# Swapping side chains on a minibinder for a DUF365 protein

The target was a DUF365 domain-containing protein from Methanosarcinales, possibly a single domain of it.

Target sequence: MTLSSPFAVIYPLPSHLASRILNGKKSVFVKYPTHETISPKLASCKKLLFYISSSNKEIAGEADIVSIKLMILSDGVSEYGNRLFLTGDELREYSGGRDNKKMMVFVLGEIAKYPEAKCLGRGITMVGEYMSKEEYDDLVGDLI

Starting binder: GVSEEEFEMAYETYEMIRERFRKKGLKMKLTIEDYERMRREGSKEALFDFVDALEEAQEELLN

Here is the predicted structure of the unmutated complex.
């Protein structure tokens, strides 16, 4: 087991939803966690990477994680409005009766679509996967 | 309701984690019958319960 703290978290999205964020029009991502907590591993992450679930298993881009908050759906819509990557109607459909369960709200910055999508060399589960700084550097080719 | 895309993602995740258990010689408690039960029920709640089990299994592999 690696001893490195995670640097990034990878979540899968359908291409059309990921593009709303990666084209710069939307900056707030949400998901429902298994537990209504933000784990220490997730809290240590600096980057969110977007895996395209219906493609050739590619990562299409990244963003900085500015903050992660737990809030119920109505509070998220009220606070972030059009910045949310889902419309109000889409979010209500997505919630599926979980309106009173807190969702994780990721406020994103430094959103960057990669010129070419990157192959990770392994599959990504829908529950998300962590990546160390070394793995991230290998993926994006950062030298420093 | 649960979309076909959501069912596919859950199934693909299940298969990925099952193969990781198999490669490590570990026995996975979550089974295809659990997936089929979730799919038969077809509610968002059933999906989320199954996804919670997938996450727990994935965490077990990492430790």

All structures, and all verdicts on whether a swap strengthened, weakened or preserved binding, were computed rather than measured.

## 1. Leu62Asp

The binder's Leu62, at the end of helix 3, had no steady target contact. After Leu62Asp, the binder showed a large predicted gain in affinity, and this candidate became the parent sequence, the base for further swaps. Aspartate only grazed the target's Lys41, while binder Met9 lost the target's Pro12. Attraction to the lysine may have helped, though so light a contact hardly explained the gain.

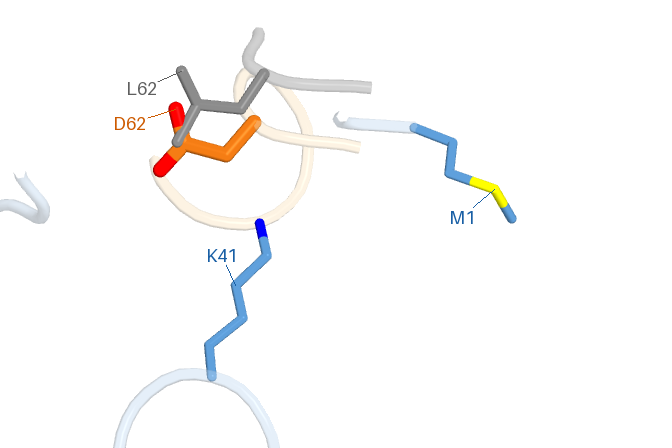
Leu62Asp with target Met1 and Lys41, showing the old side chain in gray, the new in orange and target residues in blue. Each close-up shows one of several predicted models, with close polar atoms joined by dashes; the text counts only contacts that most of the models share.

## 2. Phe48Gln

Phe48, on binder helix 3, rested against the target's Gly96 and Arg98. Phe48Gln likely made the binder looser than the parent sequence, and was dropped. Glutamine kept neither contact, suggesting that this loop suited a flat ring.

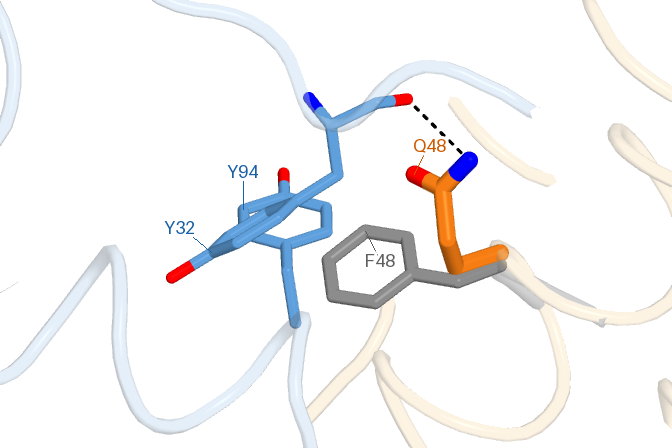
Phe48Gln with target Tyr32 and Tyr94, the old binder laid onto the new pose.

## 3. Arg20Phe and Glu56Pro

Binder Arg20, on helix 1, formed a salt bridge with target Glu129 near the like-charged Arg122. Glu56, on helix 3, brushed target Thr34 and His35. With both swaps, the target was predicted to be held far more weakly, and the pair was discarded. No reliable binding arrangement emerged. The lost charge, a helix-disrupting proline or both could have been responsible.

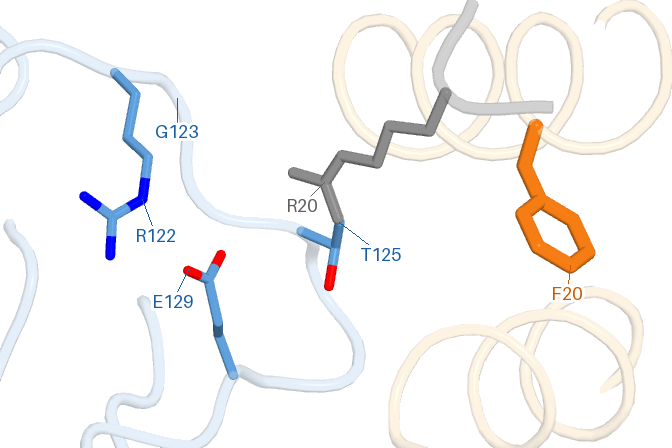
Arg20Phe with target Arg122, Gly123, Thr125 and Glu129.

## 4. Thr13Asp and Glu55Phe

Thr13, on binder helix 1, lay against target Thr125 and Met126, hydrogen-bonding to the latter's backbone. Binder Glu55 hydrogen-bonded to target Thr34 and touched Val127. With these swaps, binding was likely to be much poorer, and neither was kept. The complex could not be modelled confidently. Burying a charge at 13 or losing the bond at 55 might each have hurt.

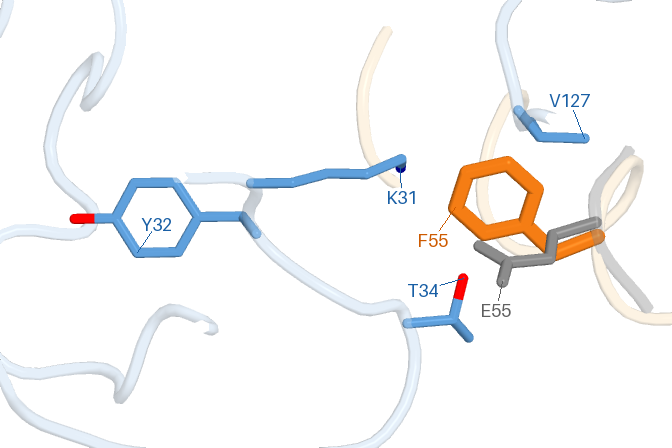
Glu55Phe with target Lys31, Tyr32, Thr34 and Val127, the variant laid onto the earlier design's pose.

## 5. Phe48Tyr

This candidate added a hydroxyl to the binder ring covering target Gly96 and Arg98. Under Phe48Tyr, predicted affinity moved downward, so phenylalanine stayed. Tyrosine kept Arg98 and hydrogen-bonded to the backbone of target Tyr94, but left Gly96. Both replacements at 48 lost that glycine, hinting that its contact mattered.

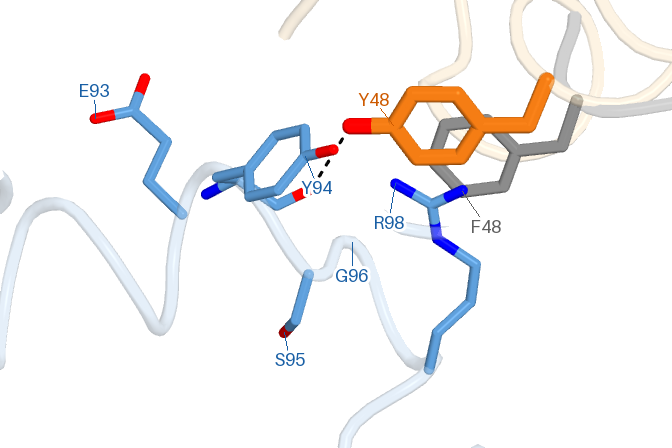
Phe48Tyr with target Glu93, Tyr94, Ser95, Gly96 and Arg98.

## 6. Met9Tyr

Met9, on binder helix 1, touched only the target's Met126. Honestly, the Met9Tyr candidate looked like an improvement in the predictions, and it became the parent sequence. Tyrosine reached target Pro12, Ser53, Thr125 and Met126 and hydrogen-bonded to the Ile124 backbone, while binder Ala10 also met Met126. The ring probably filled space that methionine had left open.

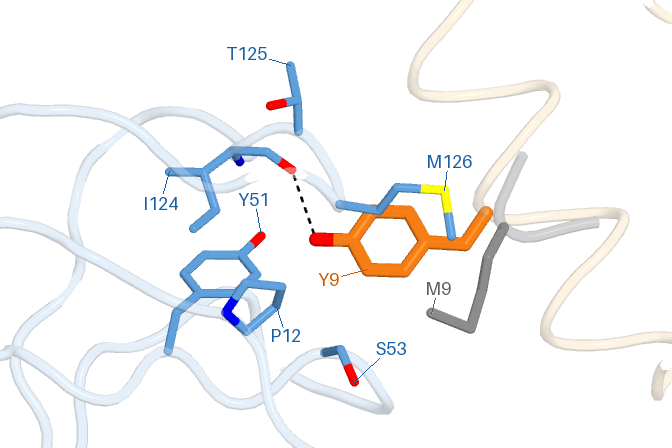
Met9Tyr with target Pro12, Tyr51, Ser53 and Ile124 through Met126.

## 7. Glu56Asp

Binder Glu56 now leaned on target Thr34 and hydrogen-bonded to His35. After Glu56Asp, computed affinity was on a par with the parent sequence, which stayed. The shorter acid lost Thr34 but kept His35, and binder Asp62 gained a backbone hydrogen bond with target Lys41. Either acid apparently served.

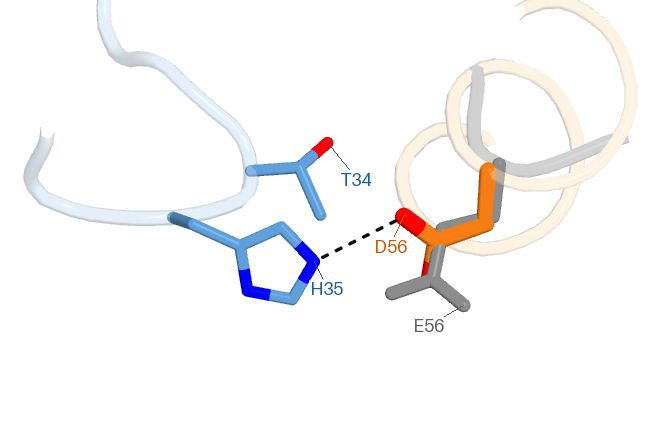
Glu56Asp with target Thr34 and His35.

## 8. Gly42Asn

Gly42 sat in a binder loop, without lasting target contact. Gly42Asn likely made the binder neither tighter nor looser, and was not adopted. Asparagine also stayed clear of the target, presumably explaining the indifference.

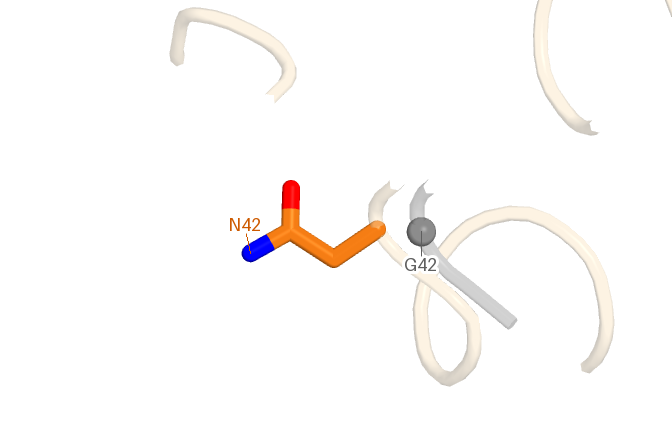
Gly42Asn, with no target residue near enough to draw.

## 9. Tyr9Phe

This swap removed the hydroxyl from binder Tyr9, which bonded to the target's Ile124 backbone. With Tyr9Phe, the target was expected to be held more weakly, so tyrosine remained. Phenylalanine kept all the packing and lost only that hydrogen bond, good evidence that the hydroxyl contributed.

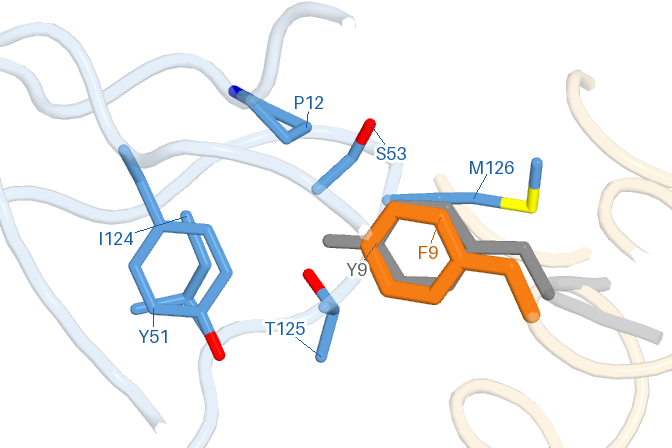
Tyr9Phe with target Pro12, Tyr51, Ser53 and Ile124 through Met126.

## 10. Tyr9Leu

Binder Tyr9 also spanned target Pro12, Ser53, Thr125 and Met126. With Tyr9Leu, binding was likely to be far poorer, and the candidate was set aside. Leucine reached only Met126, which binder Ala10 no longer touched. Losing ring and hydroxyl together seemed costlier than losing the hydroxyl alone.

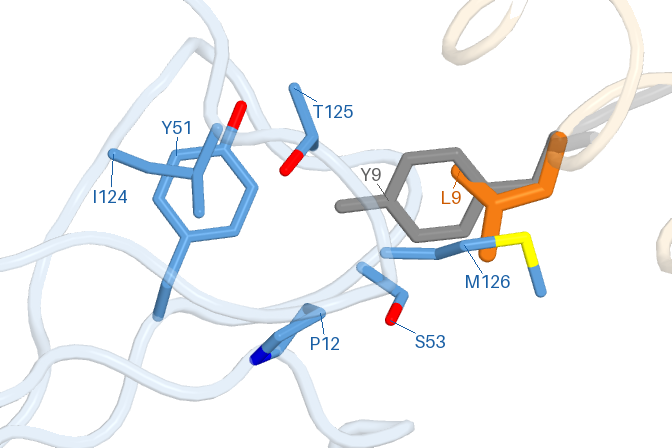
Tyr9Leu with target Pro12, Tyr51, Ser53 and Ile124 through Met126.

## 11. Gln58Ser

Gln58, on binder helix 3, lay against target Thr125 and Val127 and hydrogen-bonded to Thr125 and the Gly128 backbone. Under Gln58Ser, modelled affinity moved downward, and glutamine was retained. Serine merely skimmed Val127, probably being too short to make either bond.

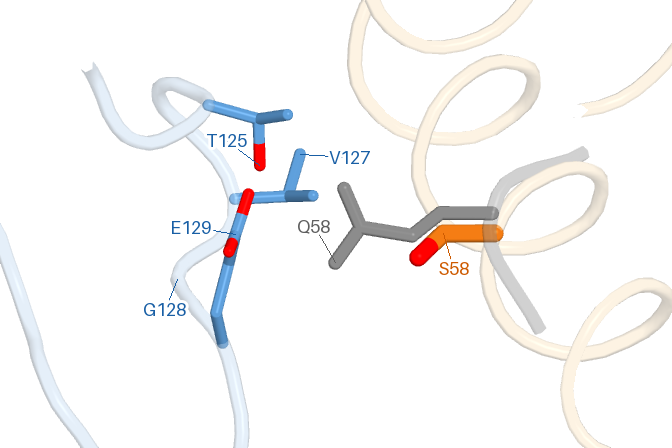
Gln58Ser with target Thr125, Val127, Gly128 and Glu129.

## 12. Ile17Thr

Ile17, on binder helix 1, made only glancing contact with target Thr125. The Ile17Thr candidate looked like a large step backward in predicted binding, and was rejected. Threonine lost that contact, and binder Gln58 lost both hydrogen bonds. Isoleucine's bulk may have braced the surrounding interface.

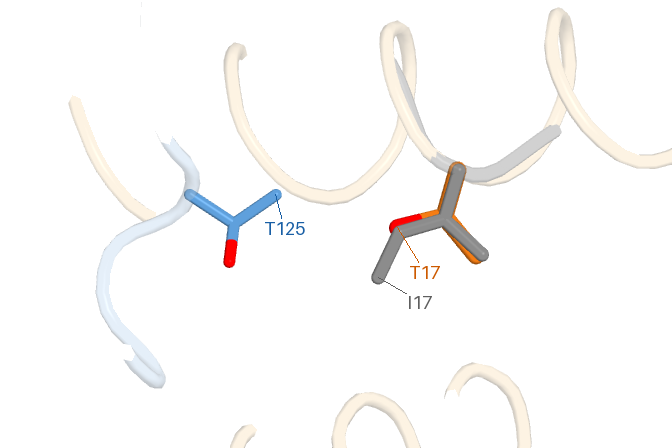
Ile17Thr with target Thr125.

## 13. Arg20Lys and Glu56Arg

Binder Arg20 paired with target Glu129 near Arg122, while binder Glu56 engaged target Thr34 and His35. After both swaps, the binder showed a predicted loss in affinity, and the parent sequence stood. Lysine kept the salt bridge and avoided Arg122; the new arginine kept Thr34 but lost the His35 bond. That loss was a plausible cause, though neither swap was tested alone.

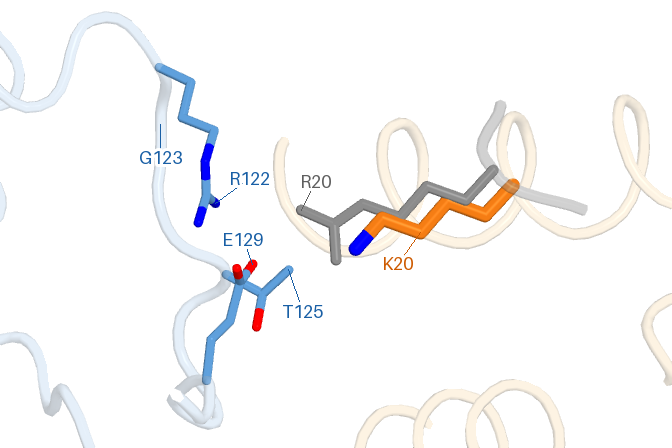
Arg20Lys with target Arg122, Gly123, Thr125 and Glu129.

## 14. Met16Val

Met16, on binder helix 1, stretched along target Gly123, Ile124 and Thr125. Met16Val likely made the binder looser, and was not carried forward. Valine touched only Thr125, suggesting that this loop needed a longer side chain.

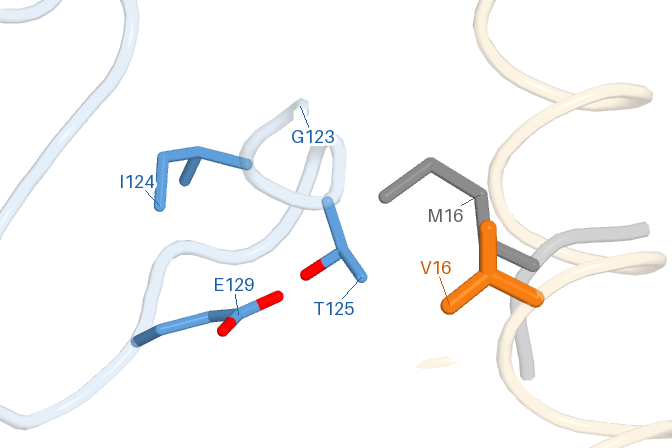
Met16Val with target Gly123, Ile124, Thr125 and Glu129.

## 15. Glu55Asp

Binder Glu55 hydrogen-bonded to target Thr34 and nestled against Thr34 and Val127. With Glu55Asp, the target was predicted to be held about equally tightly, so the parent sequence stayed. Aspartate reproduced those contacts, so the acid group probably mattered more than length. Binder Ala10 lost target Met126, as in several weaker candidates, but here without evident cost.

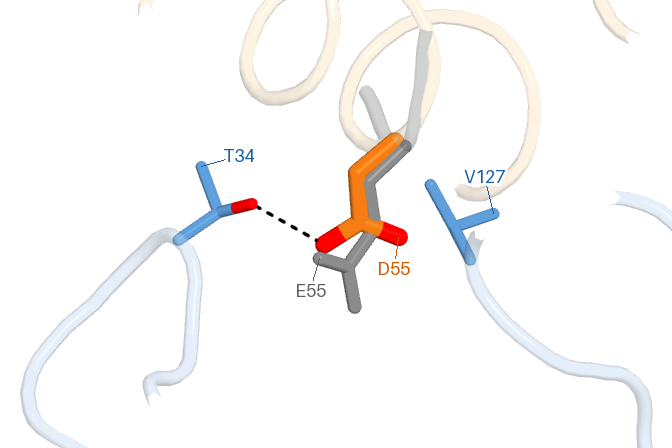
Glu55Asp with target Thr34 and Val127.

## 16. Ile17Phe and Gln58Ala

Binder Ile17 grazed target Thr125, and binder Gln58 bonded to Thr125 and Gly128. With both swaps, binding was likely to be poorer, and the pair was dropped. Phenylalanine reached target Thr125 and Val127, and binder Leu54 and Glu55 gained contacts, but alanine made no steady ones. As with serine, losing glutamine's bonds may have hurt; phenylalanine's own effect remained unknown.

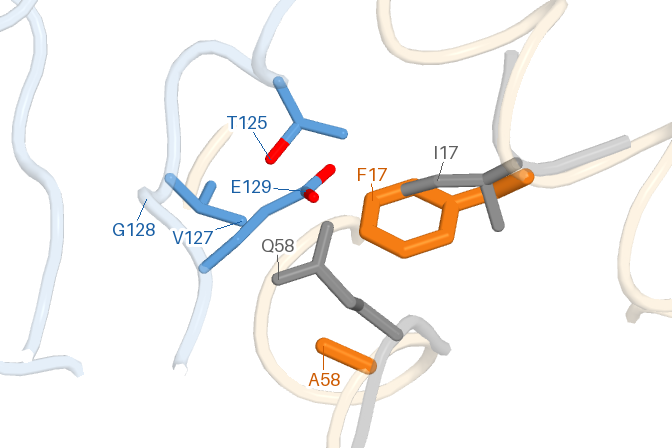
Gln58Ala and Ile17Phe with target Thr125, Val127, Gly128 and Glu129.

## 17. Tyr9Trp and Lys44Leu

Binder Tyr9 held its hydrogen bond to target Ile124, while Lys44, on helix 3, had no steady partner. Under these swaps, computed affinity moved sharply downward, and neither was kept. Tryptophan preserved the packing but not the bond, and leucine found no partner. Binder Ala10, Phe48 and Glu56 each lost a contact. The larger ring may have shifted the binder, though Lys44Leu could have shared the blame.

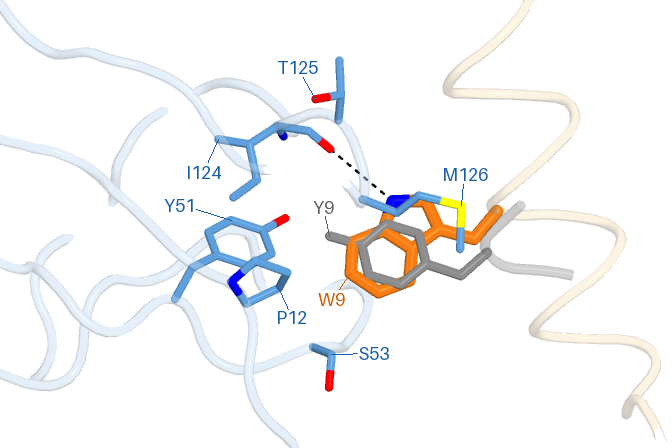
Tyr9Trp with target Pro12, Tyr51, Ser53 and Ile124 through Met126.

## 18. Leu47Phe and Val51Tyr

On binder helix 3, Leu47 lacked steady target contact and Val51 touched target Met126. This candidate looked like an improvement in predicted affinity, and became the parent sequence. Both rings pressed on Met126, and the tyrosine also reached Val127 and hydrogen-bonded to the Met126 backbone. Binder Lys44 newly met target Glu93. Enclosing the methionine more fully probably helped, but neither swap could be credited alone.

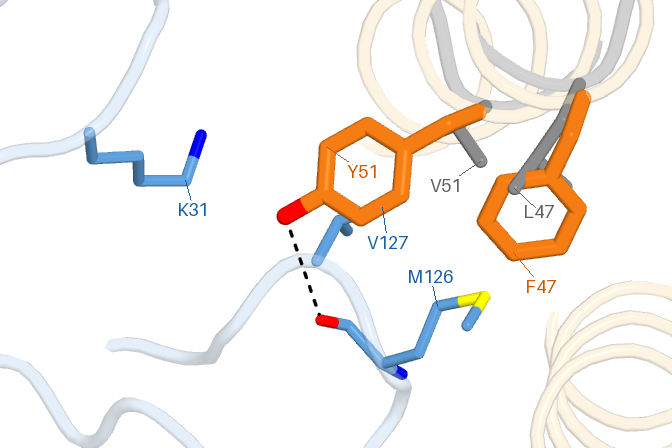
Val51Tyr and Leu47Phe with target Lys31, Met126 and Val127.

## 19. Tyr9Glu and Glu55Leu

Binder Tyr9 still lay between target Pro12 and Met126, bonded to Ile124. Binder Glu55 now formed a salt bridge with target Lys31 alongside its Thr34 and Val127 contacts. After both swaps, the binder showed a predicted loss in affinity, and the pair was discarded. The new glutamate kept only target Met126, and leucine only Val127. Lost bonds at either position could have explained the decline.

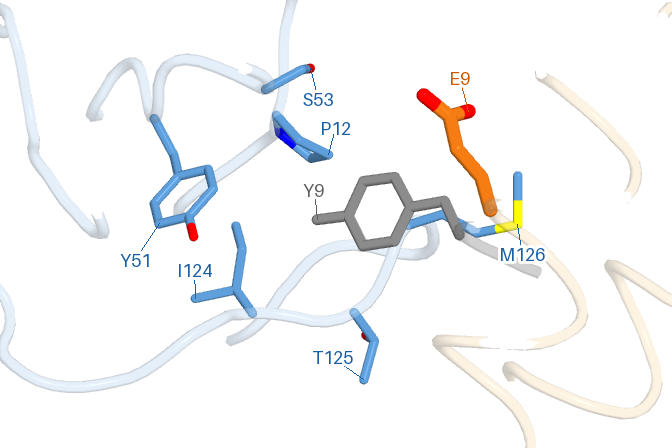
Tyr9Glu with target Pro12, Tyr51, Ser53 and Ile124 through Met126.

## What the predictions favored

The best design came from candidate 18 and carried Met9Tyr, Leu47Phe, Val51Tyr and Leu62Asp. Its interface was modelled confidently, and its predicted binding was far better than the starting binder's.

Final binder: GVSEEEFEYAYETYEMIRERFRKKGLKMKLTIEDYERMRREGSKEAFFDFYDALEEAQEELDN

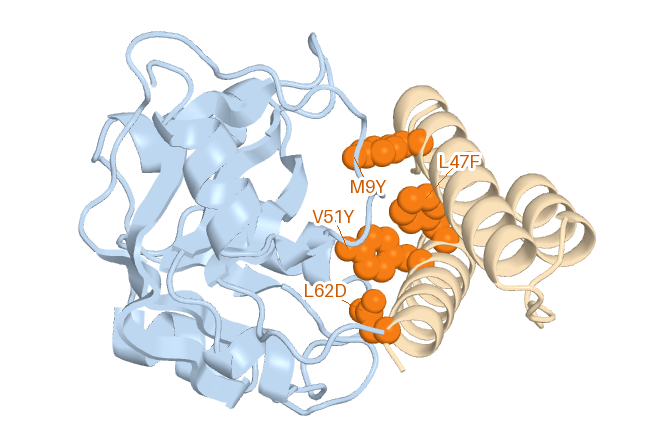
The final complex, with the target in pale blue, the binder in pale orange and side chains differing from the start as orange spheres.

The predictions favored wrapping the target's loop from Gly123 to Gly128, especially Met126, in side chains that combined close packing with backbone hydrogen bonds. Binder Tyr9, Thr13, Tyr51 and Gln58 all did both, with position 9 benefiting from ring and hydroxyl alike. Phe47, introduced together with Tyr51, added cover, while long Met16 and hydrophobic Ile17 lay along the loop.

Around that core, the models favored phenylalanine at binder position 48, against target Gly96 and Arg98, and aspartate at 62, which ultimately formed a salt bridge with target Lys41. Either acid served at binder positions 55 and 56, facing target Thr34 and His35. Further salt bridges joined binder Arg20, Lys44 and Asp52 to target Glu129, Glu93 and Lys101, respectively, though none was tested alone.

The predictions argued against shortening binder residues 16, 17 or 58, replacing Tyr9, or putting a polar group at 48. Combinations that removed the acid at 55 or 56 were also disfavored, as was Glu56Pro paired with Arg20Phe in particular, where a proline entered the middle of a helix.